Q: How can a small helical protein cover a greasy patch ringed by charged side chains? That is the problem at this site on the bacterial ribonuclease VapC.

The target: MRVLIDTNIWLDIVLGREEFYDPAFAVLCECIDGDEEMCVAATTLKDVFYIVERLQGAEAAYGAVERMLELARVVAVDDLVCRRALDLERPDYEDGIIAAAAEADAVDLIVTRDEDAFAEAAARRLTPVQLMVECGWEVAAI

The starting minibinder: NYKEIFEKIKKGLKDPEKFEEVKEDLYFLYDEMKKDLKKLSKEDKKIFKEILKYLFNIAAIEERLKKQ

In silico complex, binder last:
């Protein structure tokens, strides 16, 4: 099963956002324990770098991207994906790119905090809490 | 064993004089465990997940140490 983790979930982990951290990190733990393949959109790497650099500096930003690349496979954002994105998730082109990249790679599941996001994507959409409930995983302080 | 190695690393991450050396040890331990990630025992996978927490937060850990 191919699981794409969206930009905000990665940021919840990297920035240590207390409200959202435990469920988001539990998603990573589930993918490590199971047979799930973690995926990340190429544009998500750029967004994470930009935000982390502004908040924590360049060394932290490179570190975050390095960890993400070690854990997840990058799904491509090429010309076809960029053009397809114009038709998805309007008016949010960034979400459109993620949806189009997930479609092109045959991603099975998109993990996002926004239950209404990615409605036009072929993949299932779950929040971190919803995924952990389906897997029987307790959301606990790790 | 991985647990003992990681416990020593965690202690060193609290010491400003040892931090840089021990940070390199943490990355080395992470890389070694990752090579056989699927074959790790349940106990060792738990250690790996905790290492990930430290690696994602390493910049914040270093910053707090400099403020002491």
């Amino acid at each position: 099963m191919r699981v794409l983790i969206d930009t905000n979930i990665w940021l919840d982990i990297v920035l240590g956002r207390e409200e959202f951290y435990d469920p988001a990190f539990a998603v990573l733990c589930e993918c490590i324990d199971g047979d799930e393949e973690m995926c990340v959109a190429a544009t998500t790497l750029k967004d994470v770098f930009y935000i982390v650099e502004r908040l924590q500096g360049a060394e932290a930003a490179y570190g975050a991207v390095e960890r993400m690349l070690e854990l997840a496979r990058v799904v491509a954002v090429d010309d076809l994906v960029c053009r397809r994105a114009l038709d998805l998730e309007r008016p949010d082109y960034e979400d459109g790119i993620i949806a189009a990249a997930a479609e092109a790679d045959a991603v099975d599941l998109i993990v996002t905090r926004d239950e209404d996001a990615f409605a036009e994507a072929a993949a299932r959409r779950l929040t971190p809490v919803q995924l952990m409930v389906e897997c029987g995983w307790e959301v606990a302080a790790i | 064993n991985y647990k003992e190695i990681f416990e020593k690393i965690k202690k060193g991450l609290k010491d400003p004089e040892k931090f840089e050396e021990v940070k390199e040890d943490l990355y080395f331990l992470y890389d070694e465990m990752k090579k056989d990630l699927k074959k790790l025992s349940k106990e060792d996978k738990k250690i790996f997940k905790e290492i990930l927490k430290y690696l994602f937060n390493i910049a914040a850990i270093e910053e707090r140490l400099k403020k002491q």

A: It has to bury nonpolar surface while leaving the charges with partners or water. Every structure and binding effect discussed here is computed, and none is measured. Each candidate is compared with the baseline, the best design so far.

Q: What happens with K45R and L52A? The binder's Lys45 grazes target Ile32 and Asp33, and its Leu52 rests on target Leu71.

A: The candidate is less likely to bind, by the model, and has no reliable placement on the target. Alanine probably leaves a gap at target Leu71, though K45R may contribute.

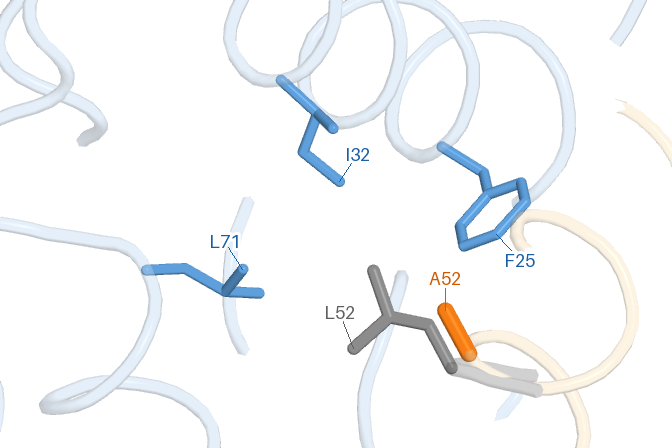
L52A near target Phe25, Ile32 and Leu71, with the old side chain gray, the new one orange and target residues blue. The close-ups each come from a single predicted structure, whose polar contacts are dashed; the text counts only contacts that most of the models share.

Q: And I51A with A60R? Neither binder position has a steady target contact.

A: Binding is predicted to be tighter, so both enter the baseline. Binder Arg60 lies against target Leu15 and hydrogen-bonds to the backbone of Val14 and Leu15. Arginine's reach and hydrogen-bond donors suit carbonyls exposed at a helix end. That plausibly explains the gain, although I51A, which adds no contact, is not tested separately.

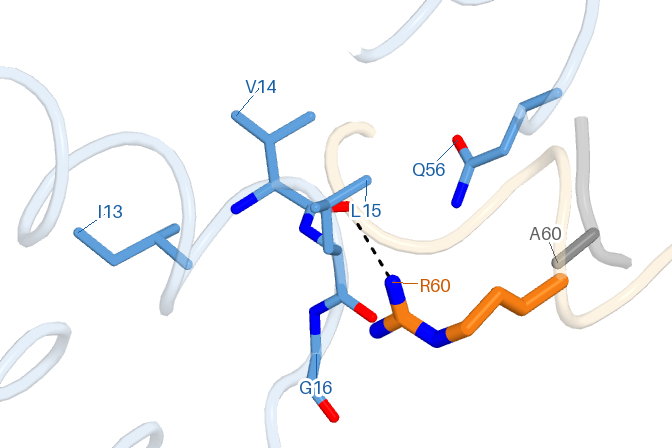
A60R beside target Val14, Leu15 and Gly16.

Q: What about Y27F and K34H? Binder Tyr27 leans on target Arg67, and binder Lys34 on target Glu70.

A: Predicted binding is about the same, and the baseline stays. Both contacts survive, and the histidine hydrogen-bonds to the backbone of target Glu70. The tyrosine's hydroxyl seems dispensable.

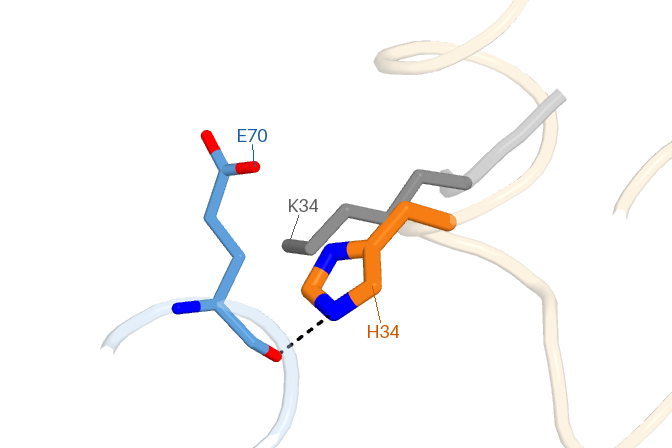
K34H beside target Glu70.

Q: How do K34I, L37F, F56L and A59I fare? Binder Lys34, Leu37 and Ala59 touch target Glu70, Ile32 and Gln56, respectively. Binder Phe56 sits among target Ile13, Val14, Leu28, Arg67 and Leu71.

A: By the model, this candidate is far less likely to bind, and no dependable complex emerges. Leucine may underfill the ring's hydrophobic pocket, but any of the four substitutions could contribute.

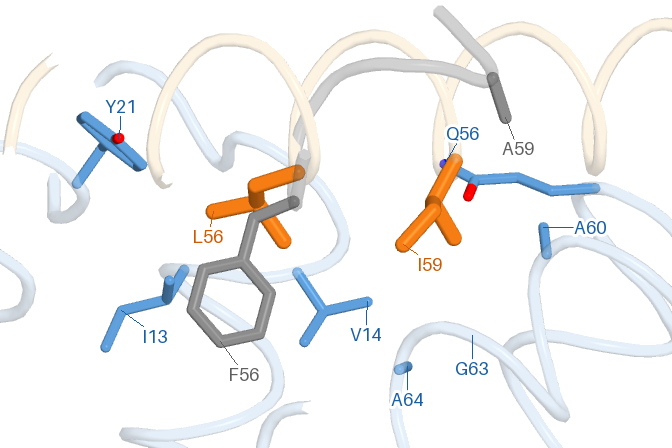
F56L and A59I laid onto the earlier design's pose, near target Ile13, Val14, Gln56 and Ala60.

Q: What of L55I with F56W? Binder Leu55 lies against target Arg67, next to the pocket holding binder Phe56.

A: They are predicted to bind far more weakly. Isoleucine still meets target Arg67, and tryptophan keeps the ring's partners while adding target Phe25. However, binder Lys23 loses its salt bridge to target Glu59, and binder Ala59 leaves target Gln56. Perhaps the bulkier ring shifts the binder.

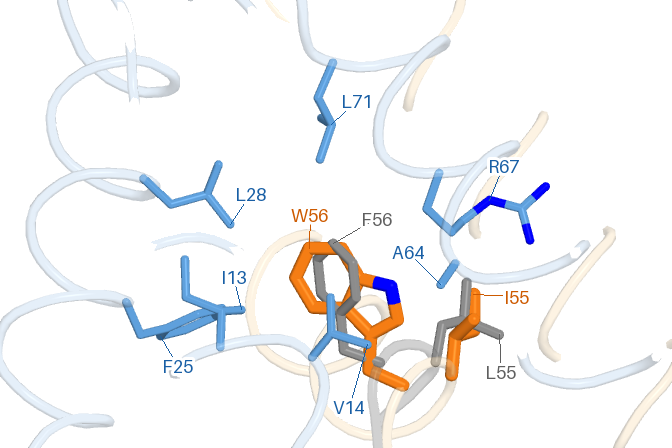
F56W and L55I among target Ile13, Phe25, Leu28 and Arg67.

Q: And K49R with F56Q? Binder Lys49 touches target Cys29 and pairs with Asp33, while binder Phe56 occupies the pocket.

A: Binding is far less likely, by the model, with no trustworthy pose. Arginine preserves the charge, so the likelier culprit is glutamine, whose polar amide is costly to bury.

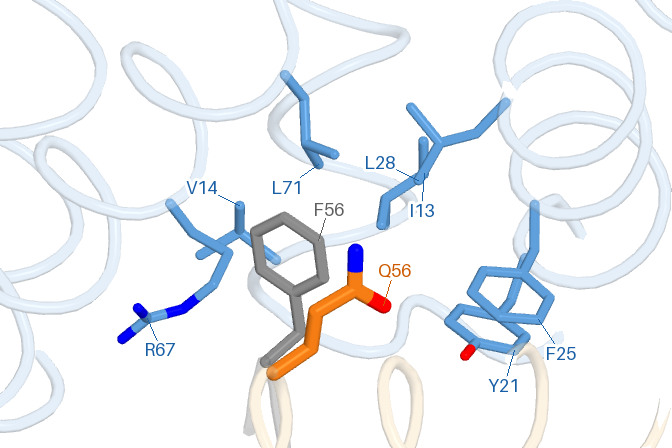
F56Q among target Ile13, Val14, Leu28 and Leu71.

Q: What do L55Q and N57S do? Binder Leu55 contacts target Arg67, and binder Asn57 only brushes target Tyr21.

A: The prediction hardly moves, so neither is kept. Glutamine hydrogen-bonds to target Arg67, and serine remains peripheral. Binder Lys38 gains a salt bridge to target Asp35, while binder Tyr30 loses its contact with target Arg67 and hydrogen bond to Glu70. These changes may cancel.

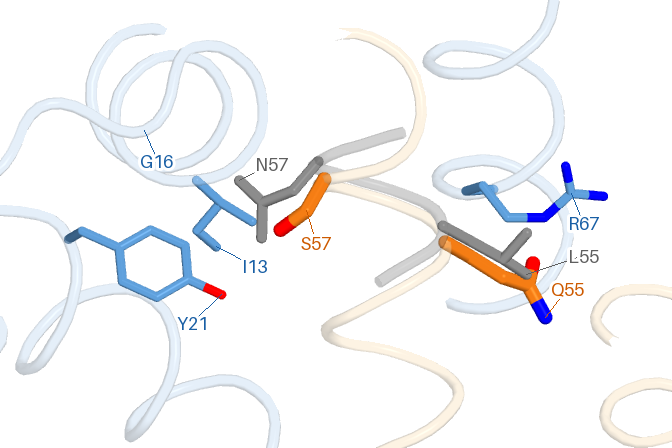
L55Q and N57S near target Tyr21 and Arg67.

Q: How about K34H with L55E, where the old residues touch target Glu70 and Arg67, respectively?

A: It is about as likely to bind, by the model, and the baseline holds. Histidine again bonds to the backbone of target Glu70, and glutamate forms a salt bridge with target Arg67. That pairing may only repay the cost of displacing water.

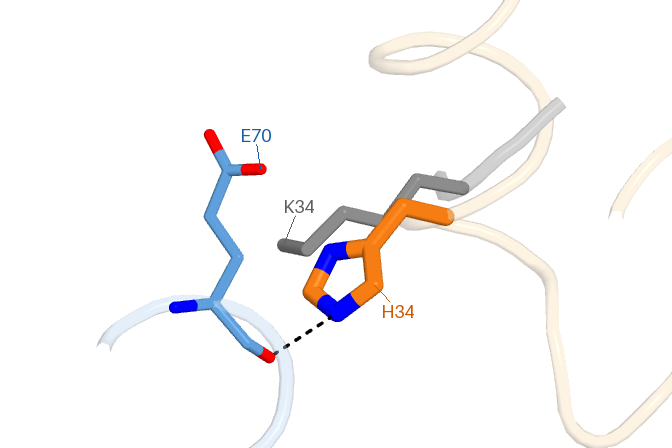
K34H next to target Glu70.

Q: Consider Y27K, L37Y, I58L and A59P. Binder Tyr27, Leu37 and Ala59 meet target Arg67, Ile32 and Gln56, respectively, and binder Ile58 has no steady partner. What follows?

A: This candidate is predicted to bind more tightly and becomes the baseline. Binder Lys27 forms salt bridges with target Glu66 and Glu70, despite lying against positive Arg67. The new tyrosine keeps target Ile32 and hydrogen-bonds to Asp33, proline touches target Gln56 and Ala60, and the new leucine stays unengaged. Better pairing with the acidic rim may help, but no substitution is isolated.

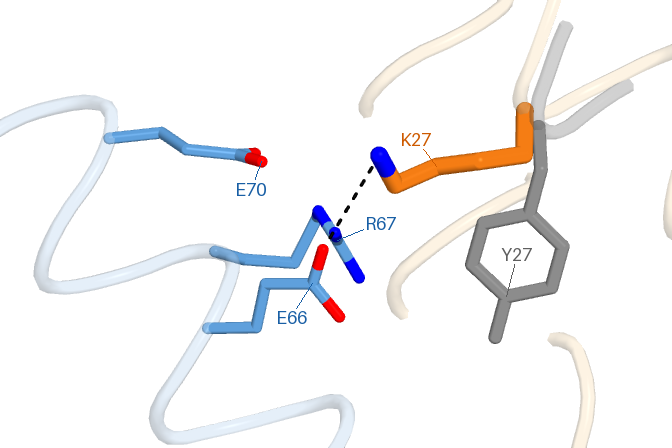
Y27K beside target Glu66, Arg67 and Glu70.

Q: And K34L with K53R? Binder Lys34 contacts target Glu70, including a backbone hydrogen bond. Binder Lys53 rests on target Tyr21, Phe25 and Ile142, bonding to the last one's backbone.

A: Tighter binding is predicted, and both are carried forward. Binder Arg53 stays on the two target rings and adds a salt bridge to target Asp22, while the leucine scarcely reaches target Glu70. Binder Tyr30 settles against target Arg67 and Glu70, and binder Phe56 trades target Leu71 for Phe25. The new bridge or this repacking could be responsible.

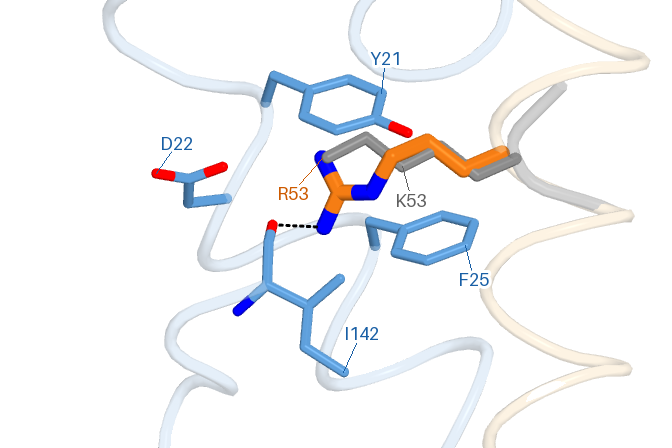
K53R near target Tyr21, Asp22 and Phe25.

Q: What about E50P and R60P? Binder Glu50 touches target Ile142, and binder Arg60 bonds to the target backbone at Val14 and Leu15.

A: The pair is predicted to bind far more weakly. Those contacts vanish, and binder Pro60 merely skims target Gln56. Proline cannot donate hydrogen bonds and may also distort the helix, though the baseline accommodates one at position 59.

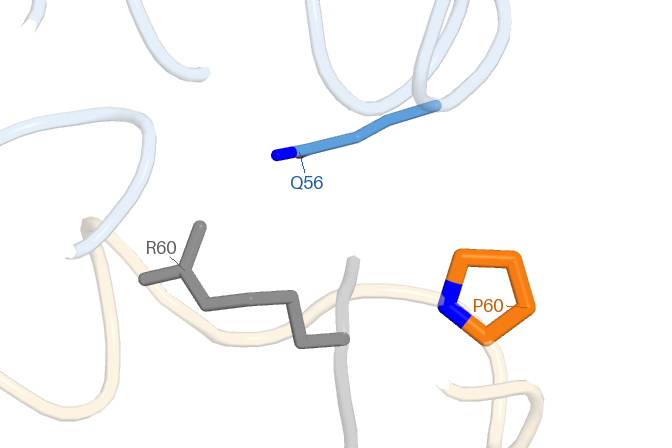
R60P near target Gln56, with the old binder laid onto the new pose.

Q: And L55N with R60F, replacing the leucine on target Arg67 and the arginine on target Val14 and Leu15?

A: Predicted binding is much weaker. Asparagine still touches target Arg67, and phenylalanine lies on target Leu15 and Gly16, but the backbone hydrogen bonds are gone. Binder Lys27 also loses its bridge to target Glu70. Nonpolar contact apparently cannot replace these polar links.

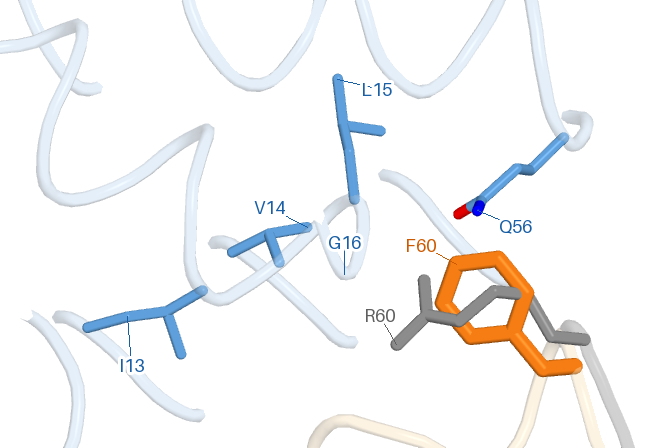
R60F beside target Val14, Leu15 and Gly16.

Q: What comes of K49H and R53F? Binder Lys49 and Arg53 form salt bridges with target Asp33 and Asp22, respectively.

A: The likelihood of binding is essentially unchanged, by the model, so the baseline remains. Histidine keeps the contact with target Cys29 and hydrogen-bonds to Asp33. Phenylalanine covers target Tyr21, Phe25 and Ile142, so aromatic packing may offset the lost charge pairs.

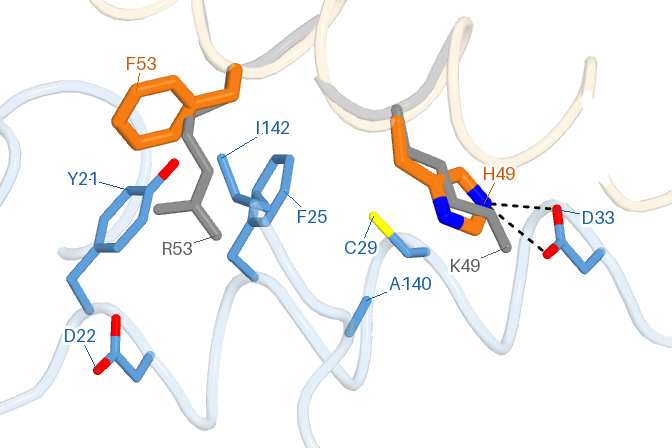
R53F and K49H near target Tyr21, Phe25, Cys29 and Asp33.

Q: How does F56L with R60Y do? Binder Phe56 now contacts target Ile13, Val14, Phe25, Leu28 and Arg67, while binder Arg60 holds the target backbone.

A: It is predicted to bind more weakly. Leucine retains only target Arg67. Tyrosine hydrogen-bonds to target Gln56 and the Leu15 backbone, but not to Val14. The vacated pocket is a likely cause, though both substitutions may count.

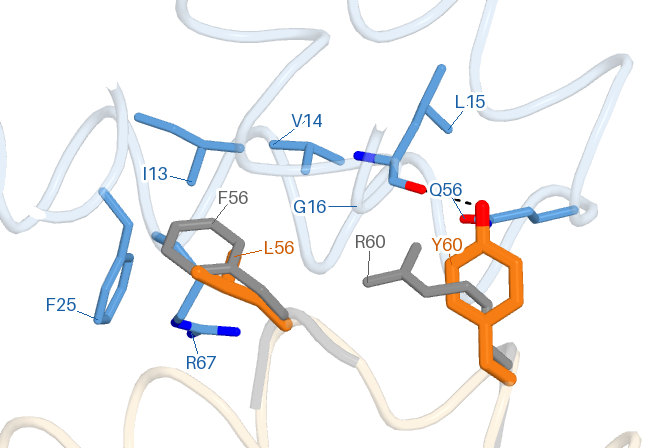
F56L and R60Y near target Val14, Leu15, Gln56 and Arg67.

Q: What about K27R, K45D, K46E and L52R? Binder Lys27 pairs with target Glu66 and Glu70, binder Lys45 and Lys46 graze target Asp33 and Ile142, respectively, and binder Leu52 rests on target Phe25 and Leu71.

A: By the model, binding is far less likely, and the placement is uncertain. Burying a charge at binder position 52 is a plausible cause, and the added acids may repel the acidic rim.

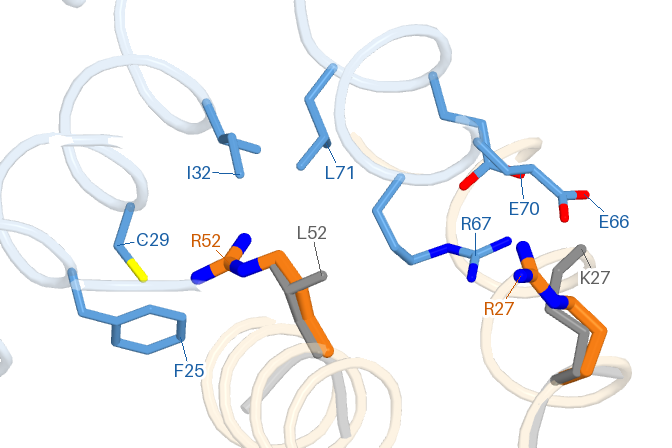
L52R and K27R laid onto the earlier design's pose, near target Phe25, Glu66, Glu70 and Leu71.

Q: And F48M, K49W, L55V and F56L? In order, the old residues touch target Ile32, Cys29 with Asp33, Arg67, and the pocket.

A: This candidate is much less likely to bind, by the model. Without a credible complex, contacts cannot explain why, although every candidate replacing binder Phe56 falls behind.

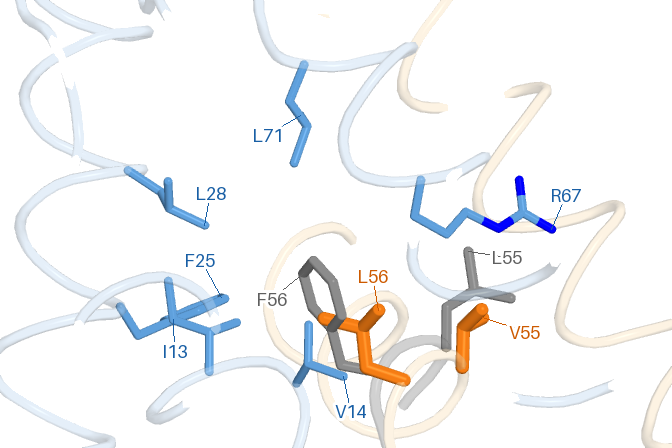
F56L and L55V near target Val14, Phe25, Leu28 and Arg67.

Q: Which design is best overall?

A: The one carrying Y27K, K34L, L37Y, I51A, K53R, I58L, A59P and A60R. It is predicted to bind far more tightly than the start, with a confidently modelled interface.

Its sequence: NYKEIFEKIKKGLKDPEKFEEVKEDLKFLYDEMLKDYKKLSKEDKKIFKEALRYLFNLPRIEERLKKQ

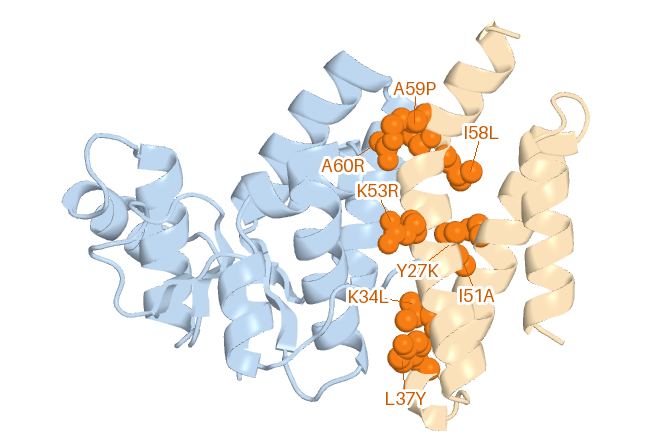
The final complex, with the target pale blue, the binder pale orange and side chains that differ from the start as orange spheres.

Q: What does this target want from a binder?

A: The predictions favor a nonpolar core on the binder's third helix: Phe56 in the pocket around target Ile13, Val14, Phe25 and Leu28, Leu52 against target Phe25 and Leu71, and Phe48 on target Ile32. Beside it, they favor a long hydrogen-bond donor, binder Arg60, reaching the target backbone.

Around the rim, binder Lys27, Tyr37, Lys49 and Arg53 partner the target's acids, although histidine at 49 with phenylalanine at 53 does about as well. Binder position 55 tolerates glutamine or glutamate.

The predictions argue against resizing binder Phe56 or making it polar, shrinking or charging Leu52, and replacing Arg60 with proline or an aromatic ring. Because the substitutions come in groups, each of these preferences remains an inference.